# Mutations in a minibinder against a SnoaL-like polyketide cyclase

An isoleucine at the very end of the target chain offers a binder both a branched, nonpolar side chain and backbone atoms for hydrogen bonding. The target is a SnoaL-like polyketide cyclase from Actinomycetes, and the binder is a helical protein of 68 residues. All structures and effects on binding described here are computed, not measured.

Target sequence: MTIGEFARAWALAWNSHDSRQVLSLMTDDIVYSDDYAPSVMYGHADVETWLKALWTAFPDLEFEILGAYGPPDGSIGALRWRARATHQGEFAGVPATGRTVDVVGADFHQYRDGRMCQVRGIYDHLTLMRQLDI

Starting binder: LTEEQRDLLRAMERGEGPSNTFAILLYRKARRLLRKIENGDDDERDRRKLRRILRILANMQKEYDANQ

Modelled complex:
Amino acid sequence: MTIGEFARAWALAWNSHDSRQVLSLMTDDIVYSDDYAPSVMYGHADVETWLKALWTAFPDLEFEILGAYGPPDGSIGALRWRARATHQGEFAGVPATGRTVDVVGADFHQYRDGRMCQVRGIYDHLTLMRQLDI
Amino acid sequence: LTEEQRDLLRAMERGEGPSNTFAILLYRKARRLLRKIENGDDDERDRRKLRRILRILANMQKEYDANQ
């Protein structure tokens, strides 16, 4: 699977709001870190809890892939994305605001057997904080 | 500032409690707003933002404590 094909599968899975689809792109021993998660997540159970918390806070969360980059050997990749949502539940300590979120960010991945074994999500914090009036 | 709020900010300065990137950014903004208030350079928007940031940090602290 090319990085472009993976990026499309990634967006389809995230936009499905079905944790099984997102987890199917991850190894059983996934290590997942995110600037807004309180701690590093290990394995499918931790990540599932995070996914459900995200979709509870942002029931209309939608990702658009803006770019996908990786070497031909498929060992690592970077996805540049746009996330759009309405902030309708508590997120990272922030009570629901009803405000629109429209931010750019990136995911950095390591792959094993065509699946993510490590994820690091990085966000445009200044834009997000401004949109939430923080 | 309540004593609980001061204690939270001191703990975060020492690297104790919520330490993800968002928490660190909020901590730094709270410190900047406090300095602005102490220097008499603040307005009502600054004070509202500080109160909101302190509530968010307190929410994070409660979640952090529950997961220890």

The target's terminal isoleucine, I134, meets binder helices 2 and 3. In helix 2, binder T21 and F22 hydrogen-bond to target D35, while helix 3 runs along the target's A92–V94 loop. Each variant is made from, and compared with, the current lead, which is initially the starting binder. All mutations are in the binder.

## Variant 1: I56A

I56A, in helix 3, ranks about level with the current lead and is not kept. The isoleucine rests against target G93, V94 and I134, whereas alanine reaches only G93 and V94. A new salt bridge from binder R48 to target D133 may help offset the loss.

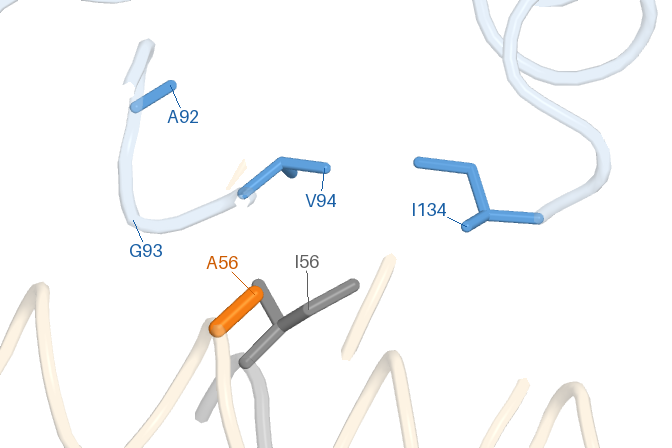
I56A near target A92, G93, V94 and I134, with the old side chain in gray, the new one in orange and target residues in blue. The close-ups each come from a single predicted structure, whose polar contacts are dashed; the text follows the consensus of the predictions, so the two can differ.

## Variant 2: F22M, L26M and I53M

Combining F22M and L26M in helix 2 with I53M in helix 3 gives a variant that ranks far lower. In the current lead, the F22 ring sits among target Y36, A92, V94, M129 and I134. Binder L26 grazes the last two, and I53 leans on target I134. The variant cannot be placed reliably on the target, so its contacts are unknown and no single mutation can be blamed.

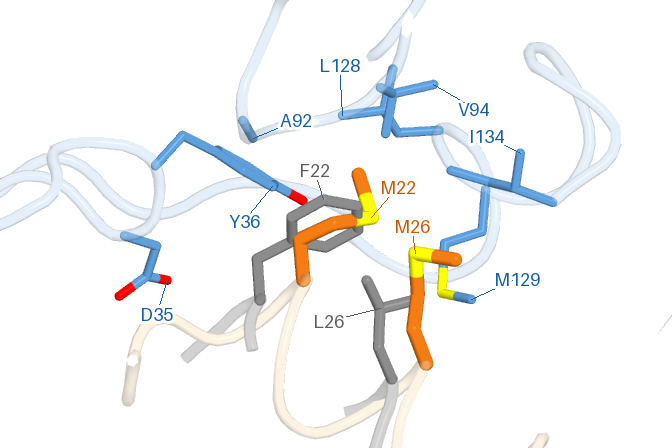
F22M and L26M with target residues including Y36, A92, V94, M129 and I134.

## Variant 3: T21L, F22L and R52H

With T21L and F22L in helix 2 and R52H in helix 3, the design ranks far lower. The mutations remove a hydroxyl beside target D35, the aromatic ring, and an arginine that hydrogen-bonds to the backbone of target L132 and D133. Any of these losses could matter, but no dependable model of the complex emerges to distinguish them.

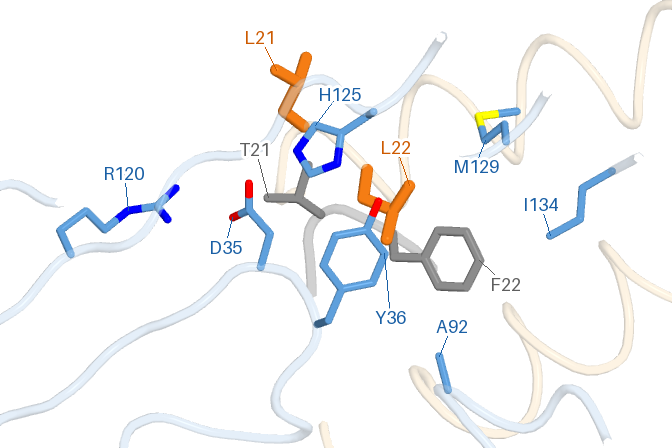
F22L and T21L with target residues including D35, Y36, H125 and I134.

## Variant 4: L26N

L26N, in helix 2, ranks lower. Both side chains only brush target M129 and I134, so direct contacts explain little. A polar amide may be poorly suited to the edge of this nonpolar patch, and the backbone hydrogen bond between binder T21 and target D35 is also lost.

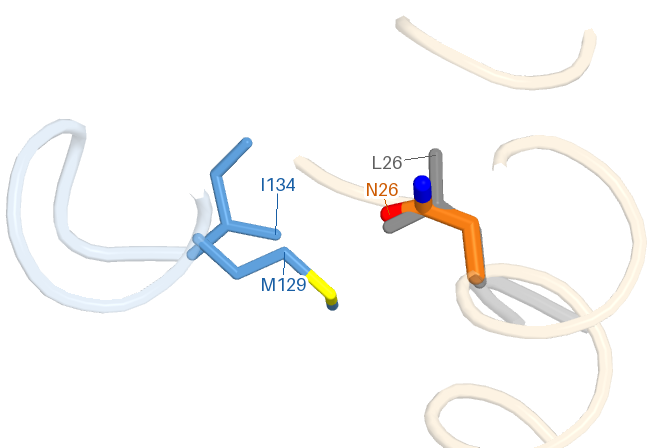
L26N beside target M129 and I134.

## Variant 5: F22E, K29A and I56L

A far lower rank follows from F22E and K29A in helix 2 together with I56L in helix 3. The variant has no trustworthy bound position. Glutamate would bring a charge into the nonpolar pocket that F22 fills, a plausible cost. However, the variant also replaces the lysine that hydrogen-bonds to the backbone of target I134 and reshapes the side chain facing target V94.

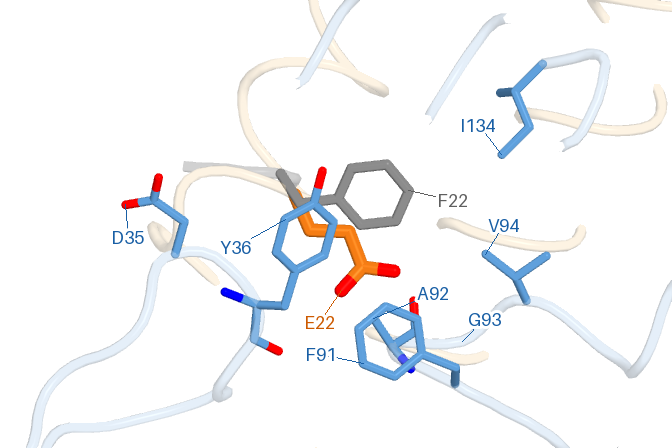
F22E, with the variant laid onto the earlier design's pose, near target Y36, F91, A92, V94 and I134.

## Variant 6: F22M

On its own, F22M ranks about the same as the current lead and is not adopted. Methionine retains contact with target Y36, A92, V94 and I134, but loses target M129 and the backbone hydrogen bond to D35. A flexible nonpolar chain apparently substitutes for the ring in this background, perhaps helped by binder L26 settling against target I134.

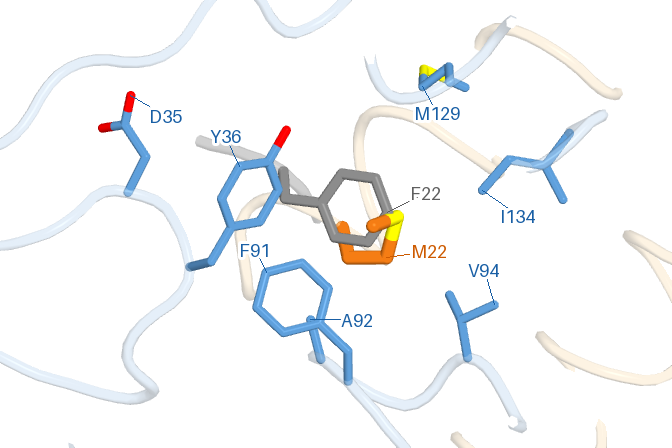
F22M among target D35, Y36, F91, A92, V94, M129 and I134.

## Variant 7: M60Q

M60Q, in helix 3, ranks higher and becomes the current lead. Methionine simply lies against target A92, while glutamine keeps that contact and adds a hydrogen bond to its backbone. An amide of similar length can satisfy an exposed polar group of the loop, which probably accounts for the gain. Elsewhere, binder E63 reaches target P38, and binder T21 loses its backbone bond with target D35.

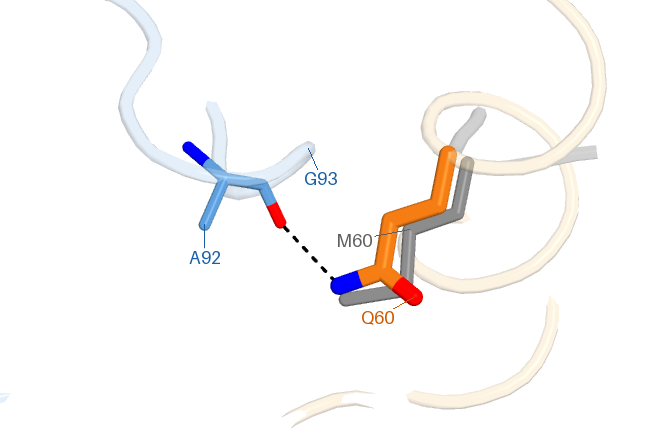
M60Q beside target A92 and G93.

## Variant 8: D7E

D7E, in helix 1, leaves the rank essentially unchanged and is not carried forward. Neither acidic side chain makes lasting contact with the target, consistent with a conservative change away from the interface.

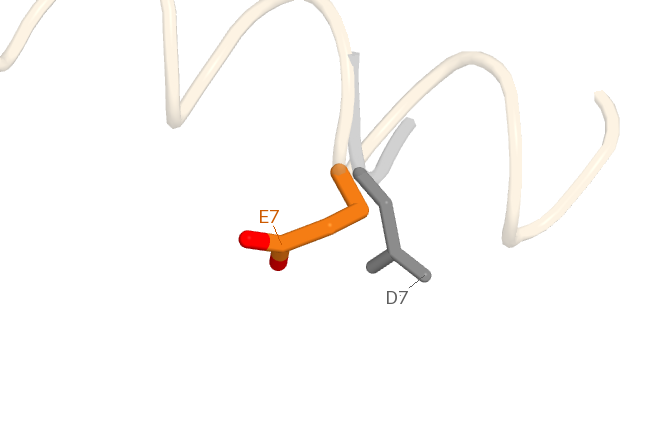
D7E, with no target residue close enough to be drawn.

## Variant 9: F22M

Made in the current lead, which now carries Q60, F22M ranks far lower. Methionine again gives up target M129 and the backbone bond to D35. This time, neighbouring binder T21 also loses contact with target H125 and trades its hydrogen bond to the D35 side chain for one to the backbone. That disturbance may explain why a mutation tolerated in one background is costly in another.

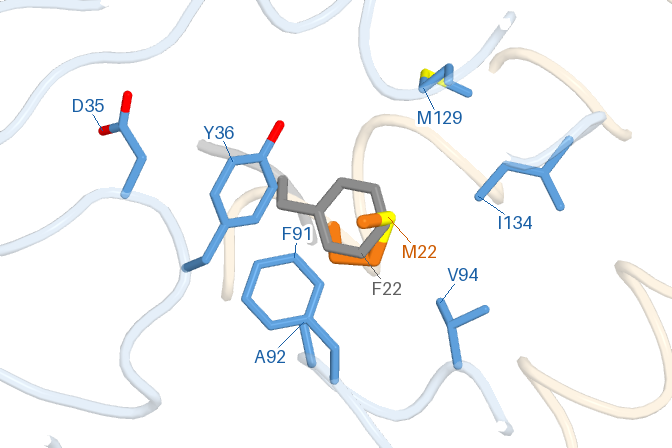
F22M with target residues including D35, Y36, V94 and M129.

## Variant 10: K49P

K49P, in helix 3, ranks on a par with the current lead, which stays in place. Lysine touches target I134, whereas proline has no persistent partner on the target. Proline usually strains a helix, and the contacts do not show why it is tolerated here.

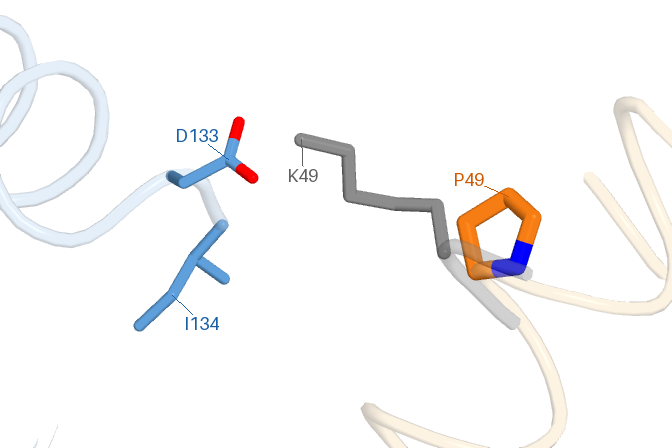
K49P near target D133 and I134.

## Variant 11: K49H

The rank hardly moves with K49H, and lysine is retained. Histidine takes over the contact with target I134, although binder I56 loses its own contact with that residue. Together with the proline result, this suggests that position 49 is permissive in this background.

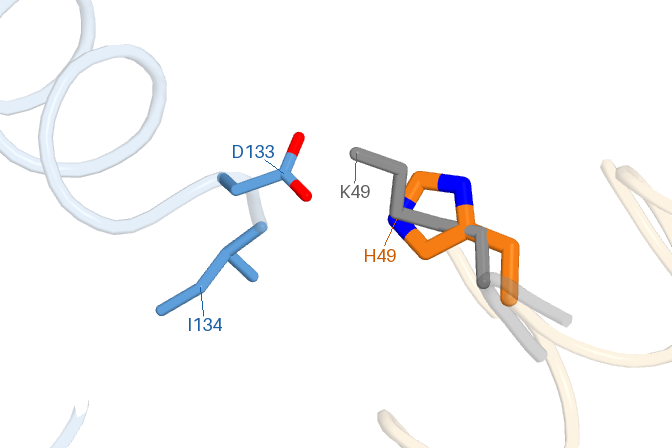
K49H near target D133 and I134.

## Variant 12: M12F, D46E and R52K

M12F in helix 1, with D46E and R52K in helix 3, ranks higher, and all three mutations enter the current lead. Binder R52 hydrogen-bonds to the backbone of target L132 and D133. Lysine keeps the D133 bond, adds a salt bridge to its carboxylate and lies against target I134. Binder N20 also shifts its hydrogen bond from the backbone of target A37 to that of D35.

Positions 12 and 46 have no stable target contact before or after. The new charge pair is therefore an attractive explanation, but no variant isolates it.

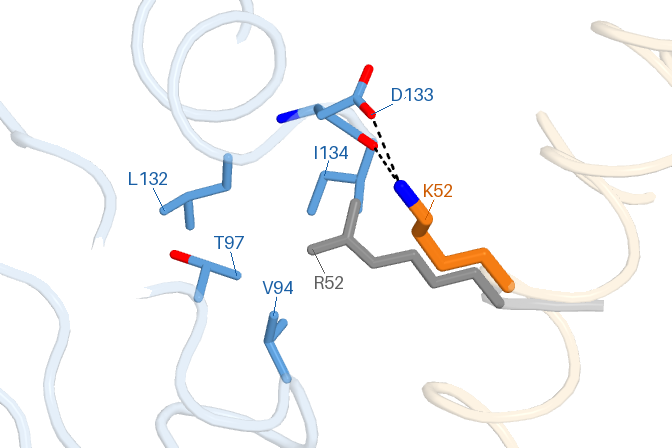
R52K with target V94, T97, L132, D133 and I134.

## Variant 13: E63P

E63P, late in helix 3, ranks far lower. Glutamate sits near the like charge of target E90, and proline, which makes no sustained target contact, removes that pairing. Proline also lacks a backbone NH, and distortion of the helix may outweigh any electrostatic relief. The salt bridge from binder K49 to target D133 disappears, as does the bond from binder N20 to target D35.

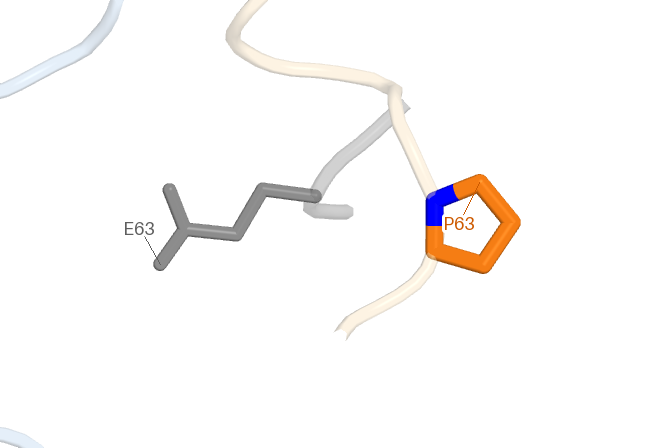
E63P, with the old binder laid onto the new pose and no target residue near enough to be drawn.

## Variant 14: T21N, F22Y and R55A

The variant carrying T21N and F22Y in helix 2 and R55A in helix 3 ranks far lower. Asparagine preserves the threonine's contacts with target D35 and H125. Tyrosine gains a hydrogen bond to the backbone of target A92 but loses V94, and alanine drops the arginine's glancing contact with target P95. Binder N59 also loses its bond to target G93. The added hydrogen bond evidently does not compensate, though the cost cannot be assigned to one mutation.

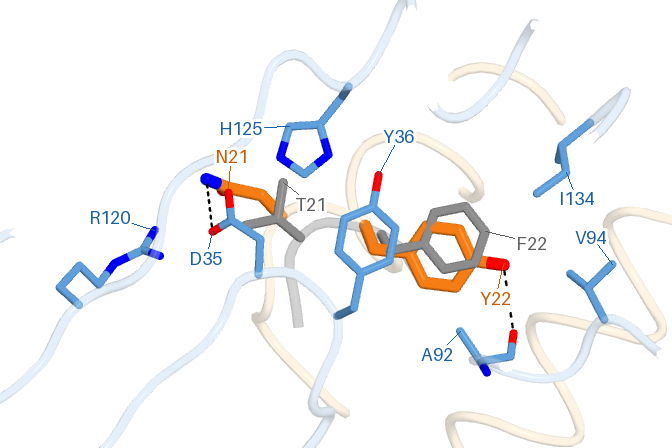
F22Y and T21N with target residues including D35, Y36, A92, V94 and H125.

## Variant 15: I56W

With I56W in helix 3, the binder ranks far lower. Tryptophan still meets target V94 and I134 but exchanges G93 for P95. Binder K52 and Q60 lose their hydrogen bonds to the backbone of target D133 and A92, respectively, suggesting that the bulky ring displaces its neighbours one helical turn to either side.

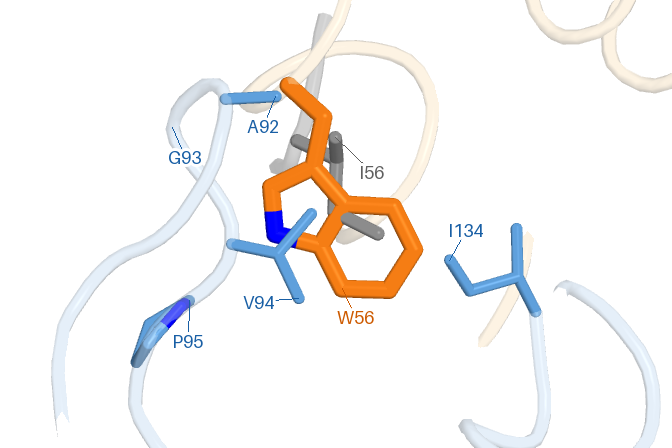
I56W against target A92, G93, V94, P95 and I134.

## Variant 16: Q60W

Q60W, in helix 3, ranks far lower than the current lead. Tryptophan spreads over target Y36, P38, F91 and A92 but forfeits the glutamine's hydrogen bond. Binder F22 meanwhile parts from target A92 and V94, so the extra surface seems to come at the expense of the central pocket.

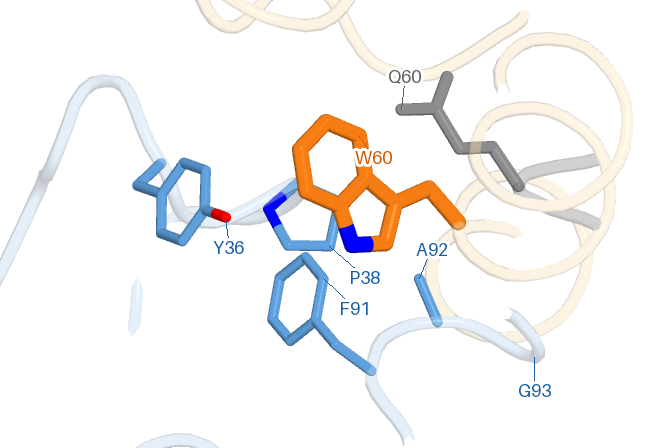
Q60W with target Y36, P38, F91, A92 and G93.

## Variant 17: Q5E, T21I and Q60M

Together, Q5E, T21I and Q60M, in helices 1, 2 and 3 respectively, rank far lower. Position 5 stays clear of the target. Isoleucine remains against target D35 and H125, and methionine against target A92, but neither keeps its predecessor's hydrogen bond. Losing these polar groups is a likely cause, in line with the earlier M60Q result, although their shares are unresolved.

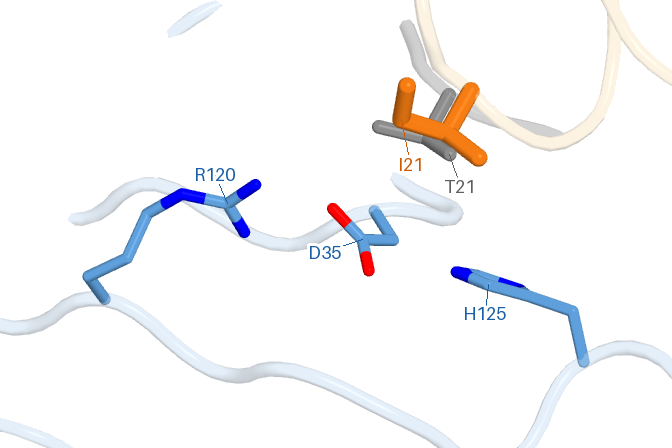
T21I beside target D35, R120 and H125.

## Variant 18: Q61K

Q61K, in helix 3, ranks higher and is carried forward. Neither residue engages the target consistently. Elsewhere, binder P18 comes against target P38 and binder N20 against target D35, but the contacts offer no direct explanation for the gain.

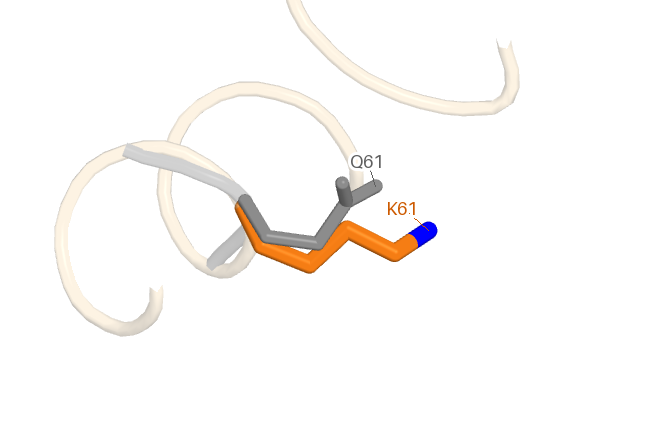
Q61K, with no target residue close enough to be drawn.

## The final design and what the target favors

The best design overall is variant 18, which carries M12F, D46E, R52K, M60Q and Q61K. It ranks far higher than the starting binder, and its interface is predicted with confidence.

Final binder: LTEEQRDLLRAFERGEGPSNTFAILLYRKARRLLRKIENGDDDERERRKLRKILRILANQKKEYDANQ

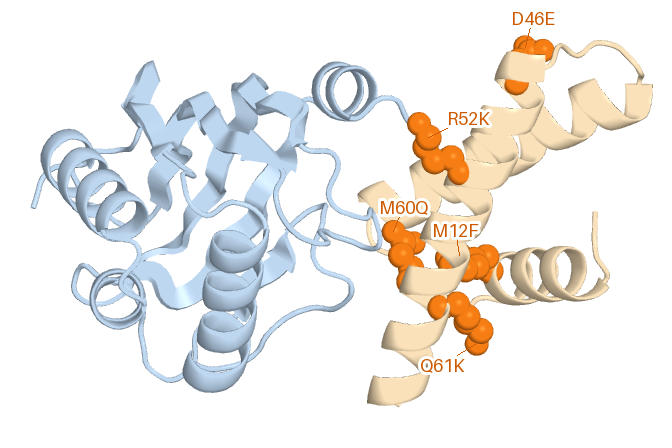
The whole final complex, with the target in pale blue, the binder in pale orange and side chains that differ from the start as orange spheres.

The predictions favor a nonpolar centre surrounded by hydrogen bonds to the target's loops. Phenylalanine at binder position 22 is the most dependable occupant of the pocket formed by target Y36, A92, V94, M129 and I134. Beside it, position 56 suits a modest nonpolar side chain, and position 26 does better with leucine than with asparagine.

Around this centre, the favored design pairs binder N20 and T21 with target D35, and binder K29, N59 and Q60 with the backbone of target I134, G93 and A92, respectively. Of these, the amide at position 60 has the most direct support. Lysines at binder positions 49 and 52 complement target D133, although position 49 tolerates substitution earlier in the series and K52 is never tested alone. Lysine at 61 is favored without a direct contact.

The predictions argue against tryptophan at 56 or 60, proline at 63 and, less conclusively, a charge at 22 or a purely nonpolar side chain at 21. They favor keeping the pocket and its surrounding hydrogen bonds intact over adding contact surface.